A binder to this N-acetyltransferase from Bacillales faces a chemically mixed surface. Exposed strands offer backbone groups for hydrogen bonding, while hydrophobic side chains lie close to both acidic and basic ones. The problem is to cover the greasy parts without leaving nearby polar groups buried and unpaired. Every structure and outcome here is computed from modelled interfaces, and none is measured.

The target sequence is: MEIKQTVNKFYVGEESQPSAEITFVPAGDQRFIIDHTFVSDDLRGQGMGLQLVERVVQHAREQGKMIVPLCPFAKKTIDQHQHLQDVLVK

The starting binder is a 118-residue nanobody: QVQLQESGGGLVQAGGSLRLSCAASGSISSIYAMGWYRQAPGKEREFVAAIMWNGITAYADSVKGRFTISRDNAKNTVYLQMNSLKPEDTAVYYCAVDVDSPYGKRYWGQGTQVTVSS

This is the structural model for those sequences.
Amino acid sequence: MEIKQTVNKFYVGEESQPSAEITFVPAGDQRFIIDHTFVSDDLRGQGMGLQLVERVVQHAREQGKMIVPLCPFAKKTIDQHQHLQDVLVK
Amino acid sequence: QVQLQESGGGLVQAGGSLRLSCAASGSISSIYAMGWYRQAPGKEREFVAAIMWNGITAYADSVKGRFTISRDNAKNTVYLQMNSLKPEDTAVYYCAVDVDSPYGKRYWGQGTQVTVSS
Repeated sequence: MEIKQTVNKFYVGEESQPSAEITFVPAGDQRFIIDHTFVSDDLRGQGMGLQLVERVVQHAREQGKMIVPLCPFAKKTIDQHQHLQDVLVK
Repeated sequence: QVQLQESGGGLVQAGGSLRLSCAASGSISSIYAMGWYRQAPGKEREFVAAIMWNGITAYADSVKGRFTISRDNAKNTVYLQMNSLKPEDTAVYYCAVDVDSPYGKRYWGQGTQVTVSS
């Protein structure tokens, strides 16, 4: 499944009705807020949620920004994967 | 299921203040974060402010320094204190609540109108 990007979203499937998505919002020049994560039942258990979080983390690194994980899934995912923690706001 | 009830909107002159409230009810034990979004006519809904279970707050740049989010955990109620209001703050304000789950779930209130006259 190919992960696609719009301005503030990474998603899988159709843009208007994605099968999985992660939404982020710029907050100043130093932060992204991860405000929403969704994975359809059909895609659960396949690592899609982790892949979406990894894409936002990579995007934050490229932009030199830190992440505020408002979404509980994103927070839990970053906490469980040490290699993603360099961008976590503390 | 989580139900949200916003209150506190209204008409105010520029430079004035309003305080929004959003009470959560229903299956509230798994609430991870509460926050506010707004939507002006003809525009997309935008993030305003959020407060997480551990007290971390976040604000959109357009409201930082003017708006303050707080939470009363005993009442499962989030507040948005809006000071130094500007006509550009005119919008329907929506409460949003995120519940703790592996895939995330967000609940929305029905919205409350805030109108700032010049």

Numbering runs sequentially along each chain, with no antibody scheme. Swaps always refer to the binder, and each candidate is built on and compared with the template, the best design so far. At the outset, binder Tyr32, Ala33, Ala50 and Met52 gather around target Leu70, while framework Tyr37 and CDR3 Arg106 hold target Asp35.

The first candidate carries V99M, P102L and R106F, all in CDR3, and ranks lower. Val99 and Pro102 only graze the target, but Arg106 forms a salt bridge with target Asp35 and a hydrogen bond to its backbone. Phenylalanine can do neither. That loss is a plausible cause, though the candidate has no reliable pose to examine.

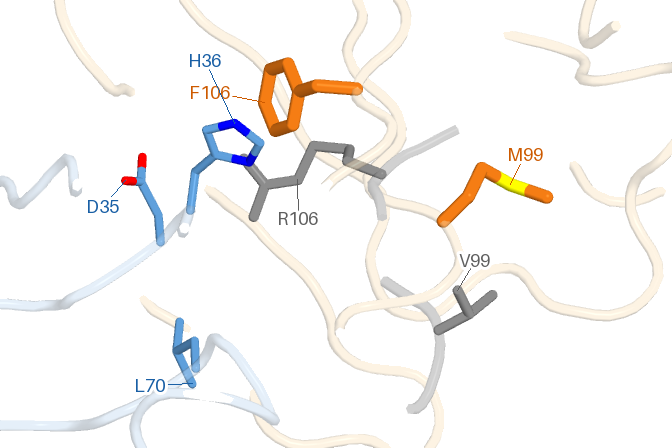
R106F and V99M near target Asp35, His36 and Leu70, with old side chains gray, new ones orange and target residues blue. Only one of the repeated predictions is pictured each time, with dashes for its possible hydrogen bonds; only those that persist from model to model count as bonds in the text.

Y32L, D100Y and G104F together also rank lower. In the template, Tyr32 of CDR1 lies along the target's Leu70–Pro72 stretch and Lys75, Asp100 of CDR3 pairs with target Lys76, and Gly104 skims target Phe73. The swaps remove a charge pair and add bulk to CDR3, but the modelled placement is too uncertain to apportion blame.

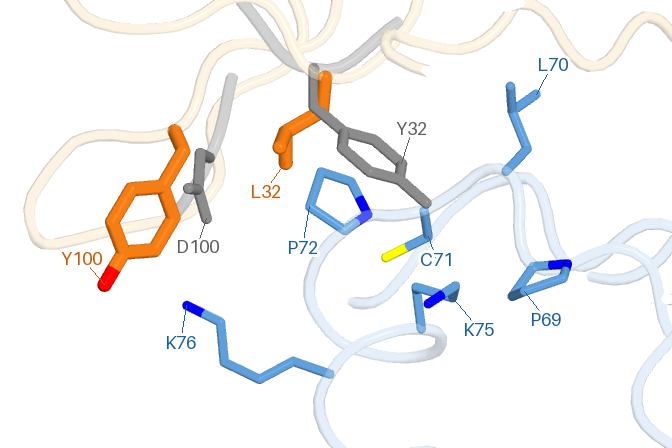
Y32L and D100Y, overlaid on the template's pose, with target Pro69 to Pro72, Lys75 and Lys76.

With A33F in CDR1, the design ranks higher and becomes the template. Both side chains touch target Leu70, but a ring offers more hydrophobic surface than a methyl group. The pose also shifts: binder Trp53 reaches target Pro72 and binder Asp61 pairs with target Arg31, while binder Tyr32 leaves target Lys75. The benefit may come from this reseating as well as from the ring itself.

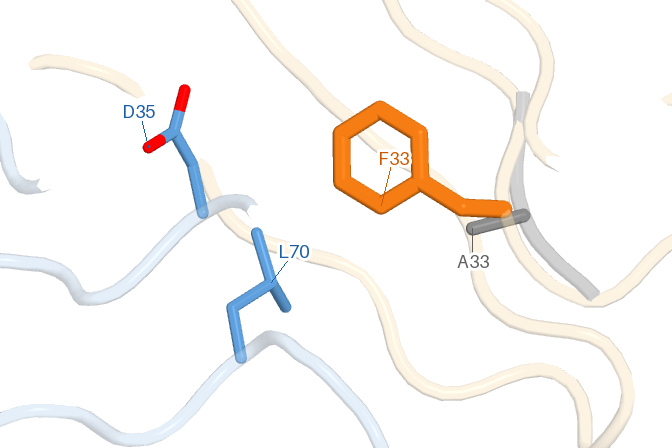
A33F beside target Asp35 and Leu70, with the old binder laid onto the new pose.

The CDR3 pair G104T and K105R ranks lower. Position 104 brushes target His36 to Phe38 before and after, and position 105 trades a faint contact with target Phe38 for one with Gln17. Such small differences do not explain the result.

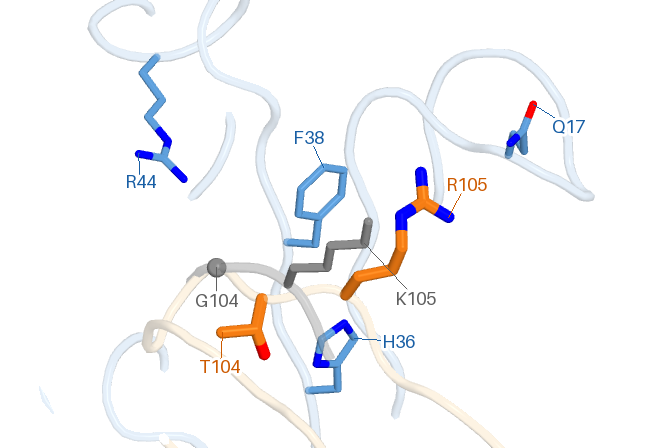
G104T and K105R with target Gln17, His36, Phe38 and Arg44.

Combining S101G with Y103E gives a lower rank. In CDR3, Ser101 has little contact to lose, whereas Tyr103 spreads across target Thr37, Val39, Arg44 and Phe73. Glu103 gains a salt bridge to Arg44 but lets go of Thr37, and binder Trp53 loses target Pro72. A new charge pair does not guarantee a better interface.

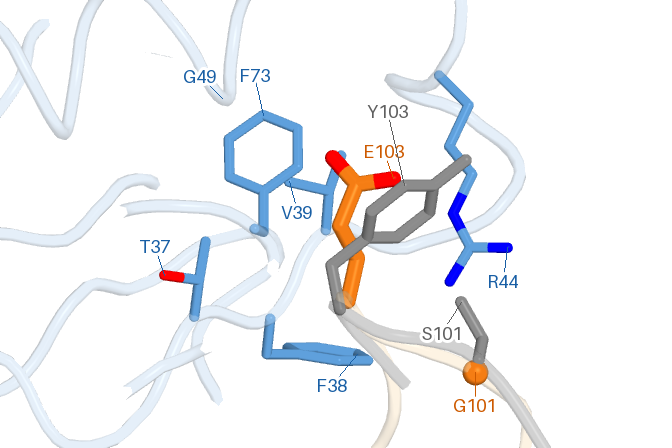
Y103E and S101G with target Thr37 to Val39, Arg44 and Phe73.

Y32N, M52I and D98N rank higher as a set, and all three are carried forward. Asn32 still rests on target Pro72, and Ile52 in CDR2 keeps target Leu70 while releasing Pro72. Position 98 in CDR3 moves its hydrogen bond from target His36 to the backbone of Asp35, which binder Phe33 now touches too. Removing a negative charge near that aspartate may help, but no swap is tested alone.

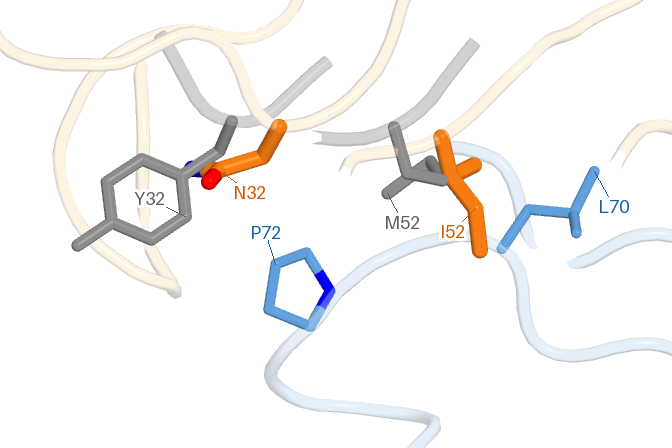
M52I and Y32N beside target Leu70 and Pro72.

The candidate with N98K, G104S and R106H ranks far lower. Lys98 bonds to the backbone of target Thr37 instead of Asp35, and Ser104 lacks the glycine's backbone hydrogen bond to target His36. His106 still touches His36 but gives up arginine's bonds to Asp35. The pose shifts, plausibly because CDR3 has lost its hold on that aspartate.

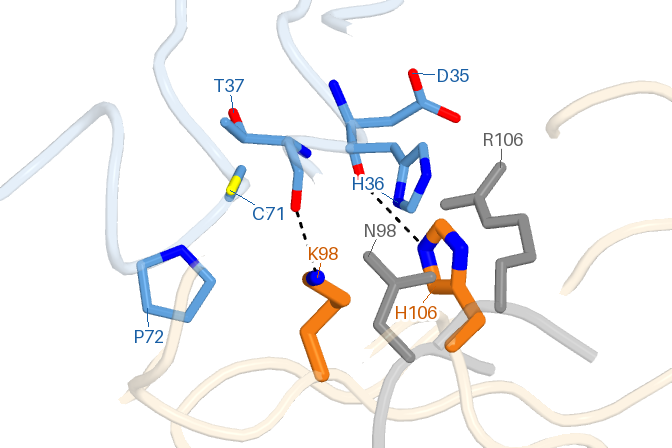
N98K and R106H with target Asp35 to Thr37, Cys71 and Pro72.

A50D, Y59L and Y103H likewise rank far lower, and no dependable pose emerges. In the template, CDR2 Ala50 sits at the edge of target Leu70, Tyr59 bonds through its backbone to target Arg31, and Tyr103 packs broadly. A carboxylate beside leucine could be costly to bury, although either other swap may contribute.

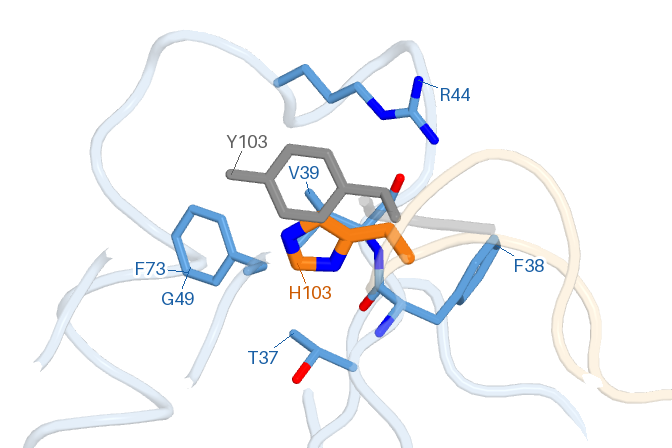
Y103H, overlaid on the template's pose, with target Thr37 to Val39, Arg44 and Phe73.

Pairing A58Y with R106S ranks lower. Tyr58 in CDR2 adds target Val68 to the alanine's contact with Leu70. Ser106 still bonds to the backbone of target Asp35, but cannot supply the salt bridge. Binder Trp53 also comes away from target Cys71, Pro72 and Lys75, so the losses seem to outweigh the extra packing.

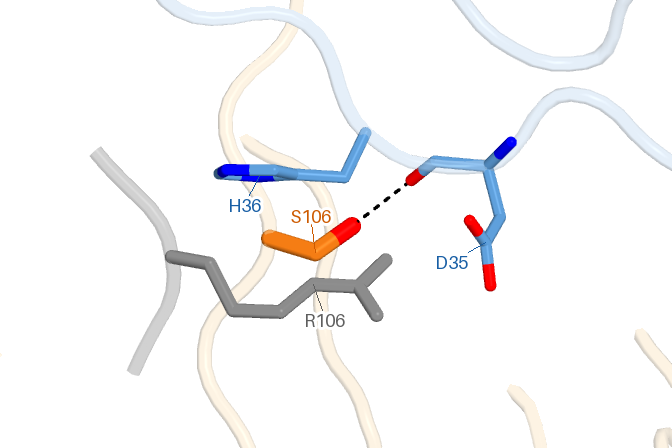
R106S beside target Asp35 and His36.

With S101N and Y103R, the rank is far lower. Neither residue at 101 makes steady contact. Arg103 gives up the tyrosine's packing and brings a positive charge close to target Arg44, while binder Phe47 and Trp53 lose contacts elsewhere. Packing lost without replacement is a possible explanation.

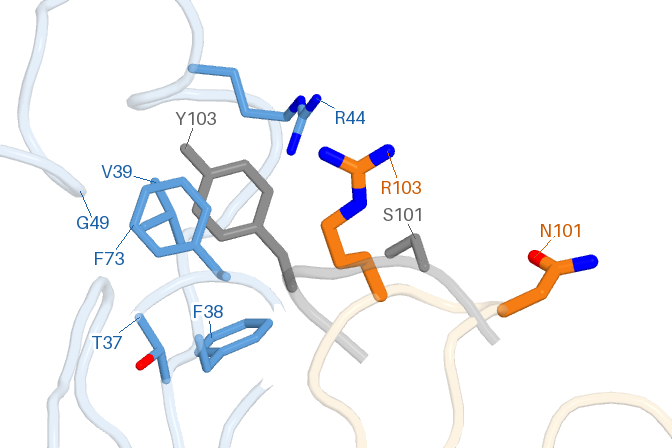
Y103R and S101N with target Thr37 to Val39, Arg44 and Phe73.

F33Y, on its own, ranks lower. Either ring packs against target Asp35 and Leu70, but with tyrosine, binder Phe47 loses target Ala27 and binder Trp53 loses target Cys71 and Pro72. The added hydroxyl may fit poorly and nudge the binder out of place.

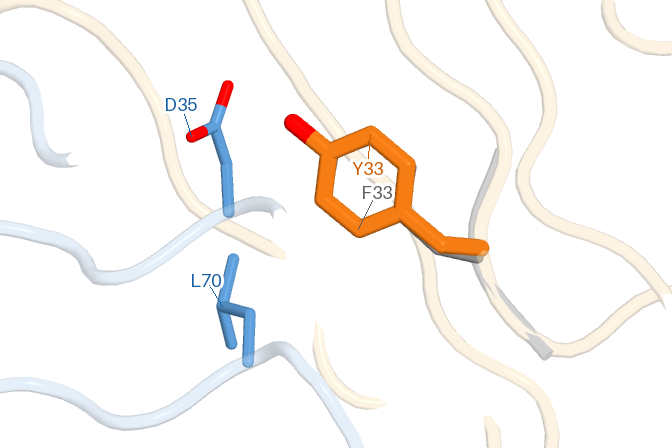
F33Y beside target Asp35 and Leu70.

Y103K ranks higher and gives the new template. Lysine replaces the tyrosine's broad contact with packing on target Arg44 alone, despite their like charges. Its neighbours take up the strand: binder Ser101 bonds to the backbone of target Thr37, and binder Pro102 packs on Thr37 and makes a backbone hydrogen bond with target Val39. Although binder Gly104 loses its bond to target His36, the loop appears better seated. The arginine candidate shows no such gains, so positive charge is unlikely to be the explanation.

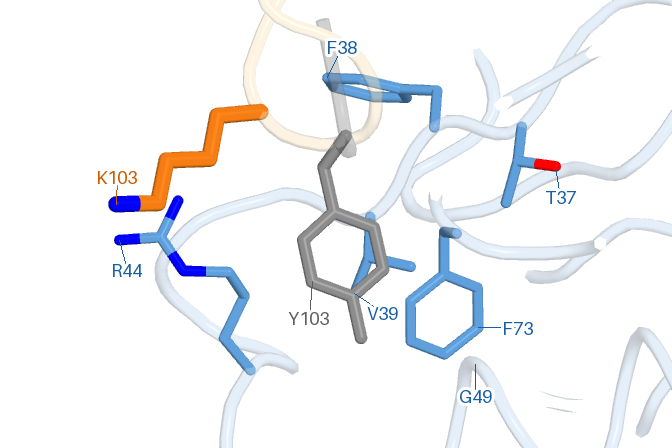
Y103K with target Thr37 to Val39, Arg44 and Phe73.

A58E with K105R ranks higher, and both swaps stay. Glu58 keeps the alanine's contact with target Leu70 and adds a salt bridge to target Arg31, suiting a border between hydrophobic and charged surface. Arg105 packs on target Phe38, which lysine only grazes. Since K105R also appears in a lower-ranking pair, its own contribution is uncertain.

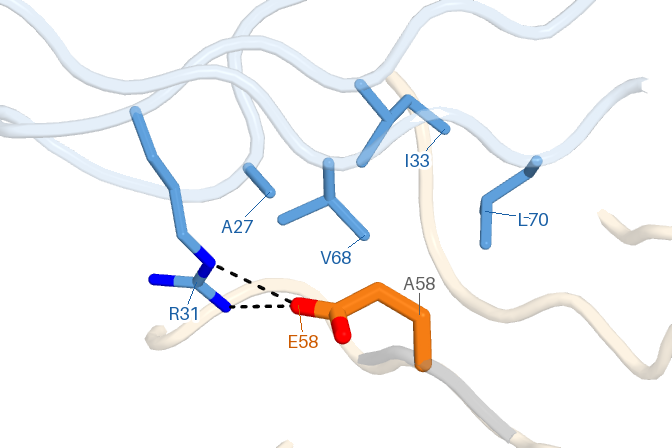
A58E with target Ala27, Arg31, Ile33, Val68 and Leu70.

The combination A50Y, W53L and G104V ranks far lower. It enlarges two small residues lying just against the target and removes the CDR2 tryptophan that covers target Cys71, Pro72 and Lys75. Crowding and lost coverage are both conceivable, but there is no trustworthy pose to distinguish them.

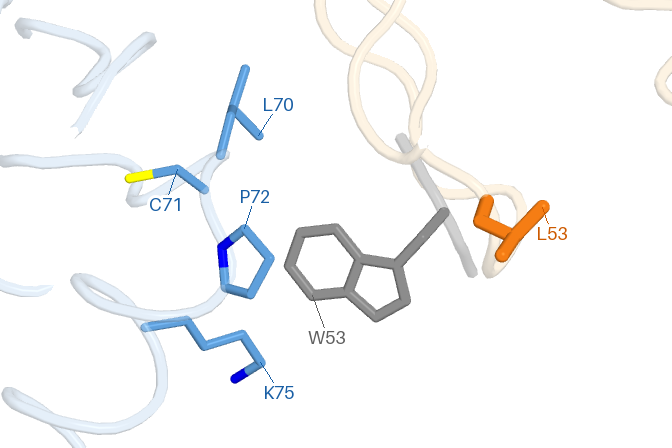
W53L, overlaid on the template's pose, with target Leu70 to Pro72 and Lys75.

S101E leaves the rank about level, and the template keeps serine. Glutamate preserves the bond to the backbone of target Thr37 and adds packing and a hydrogen bond with target His36. Binder Arg105 meanwhile loses target Phe38, which may cancel the gain.

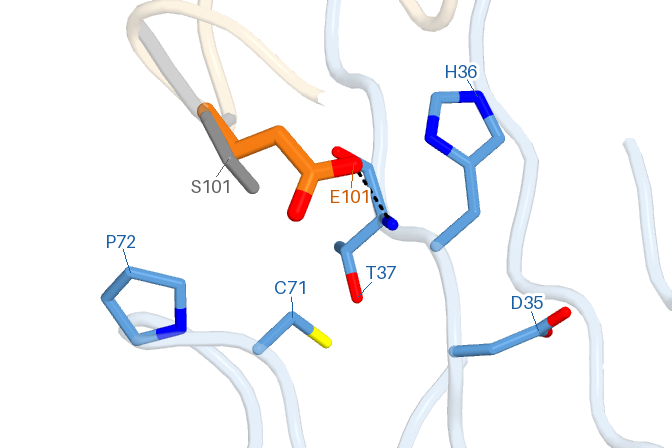
S101E with target Asp35 to Thr37, Cys71 and Pro72.

F33K, N98Y and K103I together rank far lower, with no convincing placement. The swaps put a charge where a ring meets target Leu70, a bulky ring where asparagine bonds to target Asp35, and a branched side chain where lysine lies along target Arg44. Any of these could disturb the fit.

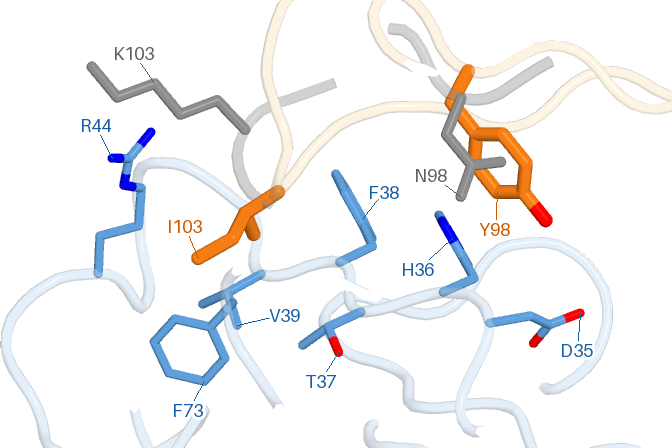
K103I and N98Y, overlaid on the template's pose, with target Asp35 to Val39, Arg44 and Phe73.

The single swap E58L ranks lower. Leucine keeps target Leu70 and adds target Ile33, but forfeits the salt bridge to Arg31, and binder Asp61 loses its backbone bond to target Ala27. Here the charge pair appears to be worth more than additional hydrophobic contact.

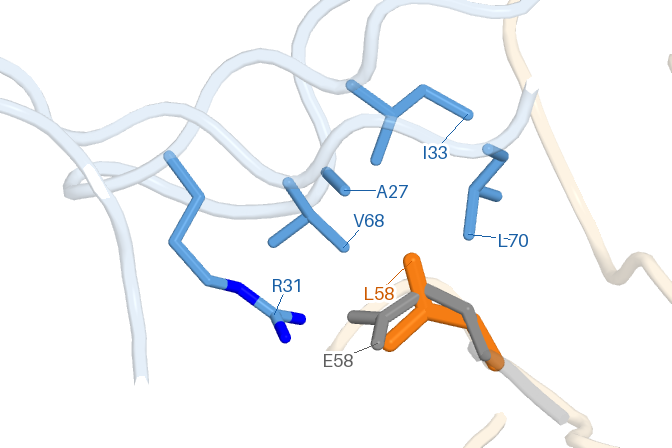
E58L with target Ala27, Arg31, Ile33, Val68 and Leu70.

The best design overall carries Y32N, A33F, M52I, A58E, D98N, Y103K and K105R. It ranks far higher than the start, with a confidently predicted interface.

Its sequence is: QVQLQESGGGLVQAGGSLRLSCAASGSISSINFMGWYRQAPGKEREFVAAIIWNGITEYADSVKGRFTISRDNAKNTVYLQMNSLKPEDTAVYYCAVNVDSPKGRRYWGQGTQVTVSS

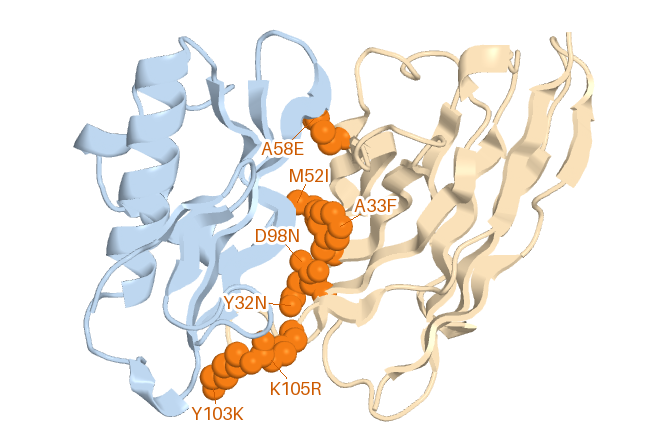
The final complex, with the target pale blue, the binder pale orange and side chains that differ from the start as orange spheres.

The predictions favor hydrophobic cover over the target's Leu70–Pro72 stretch, supplied by binder Phe33, Ile52 and Trp53, with framework Phe47 on target Val25, Ala27 and Ile33. At binder position 33, phenylalanine outranks both alanine and tyrosine. Around this core, the favored design pairs the target's charges: Glu58 and Asp61 meet target Arg31, while Tyr37, Asn98 and Arg106 hold target Asp35. Lysine is favored at 103, apparently because it lets Ser101 and Pro102 settle against the backbone of target Thr37 and Val39.

The predictions disfavor a hydroxyl on the ring at 33 and leucine in place of Glu58. Replacing Arg106, or enlarging Ala50 or Gly104, also looks unwise, though those changes appear only alongside other swaps.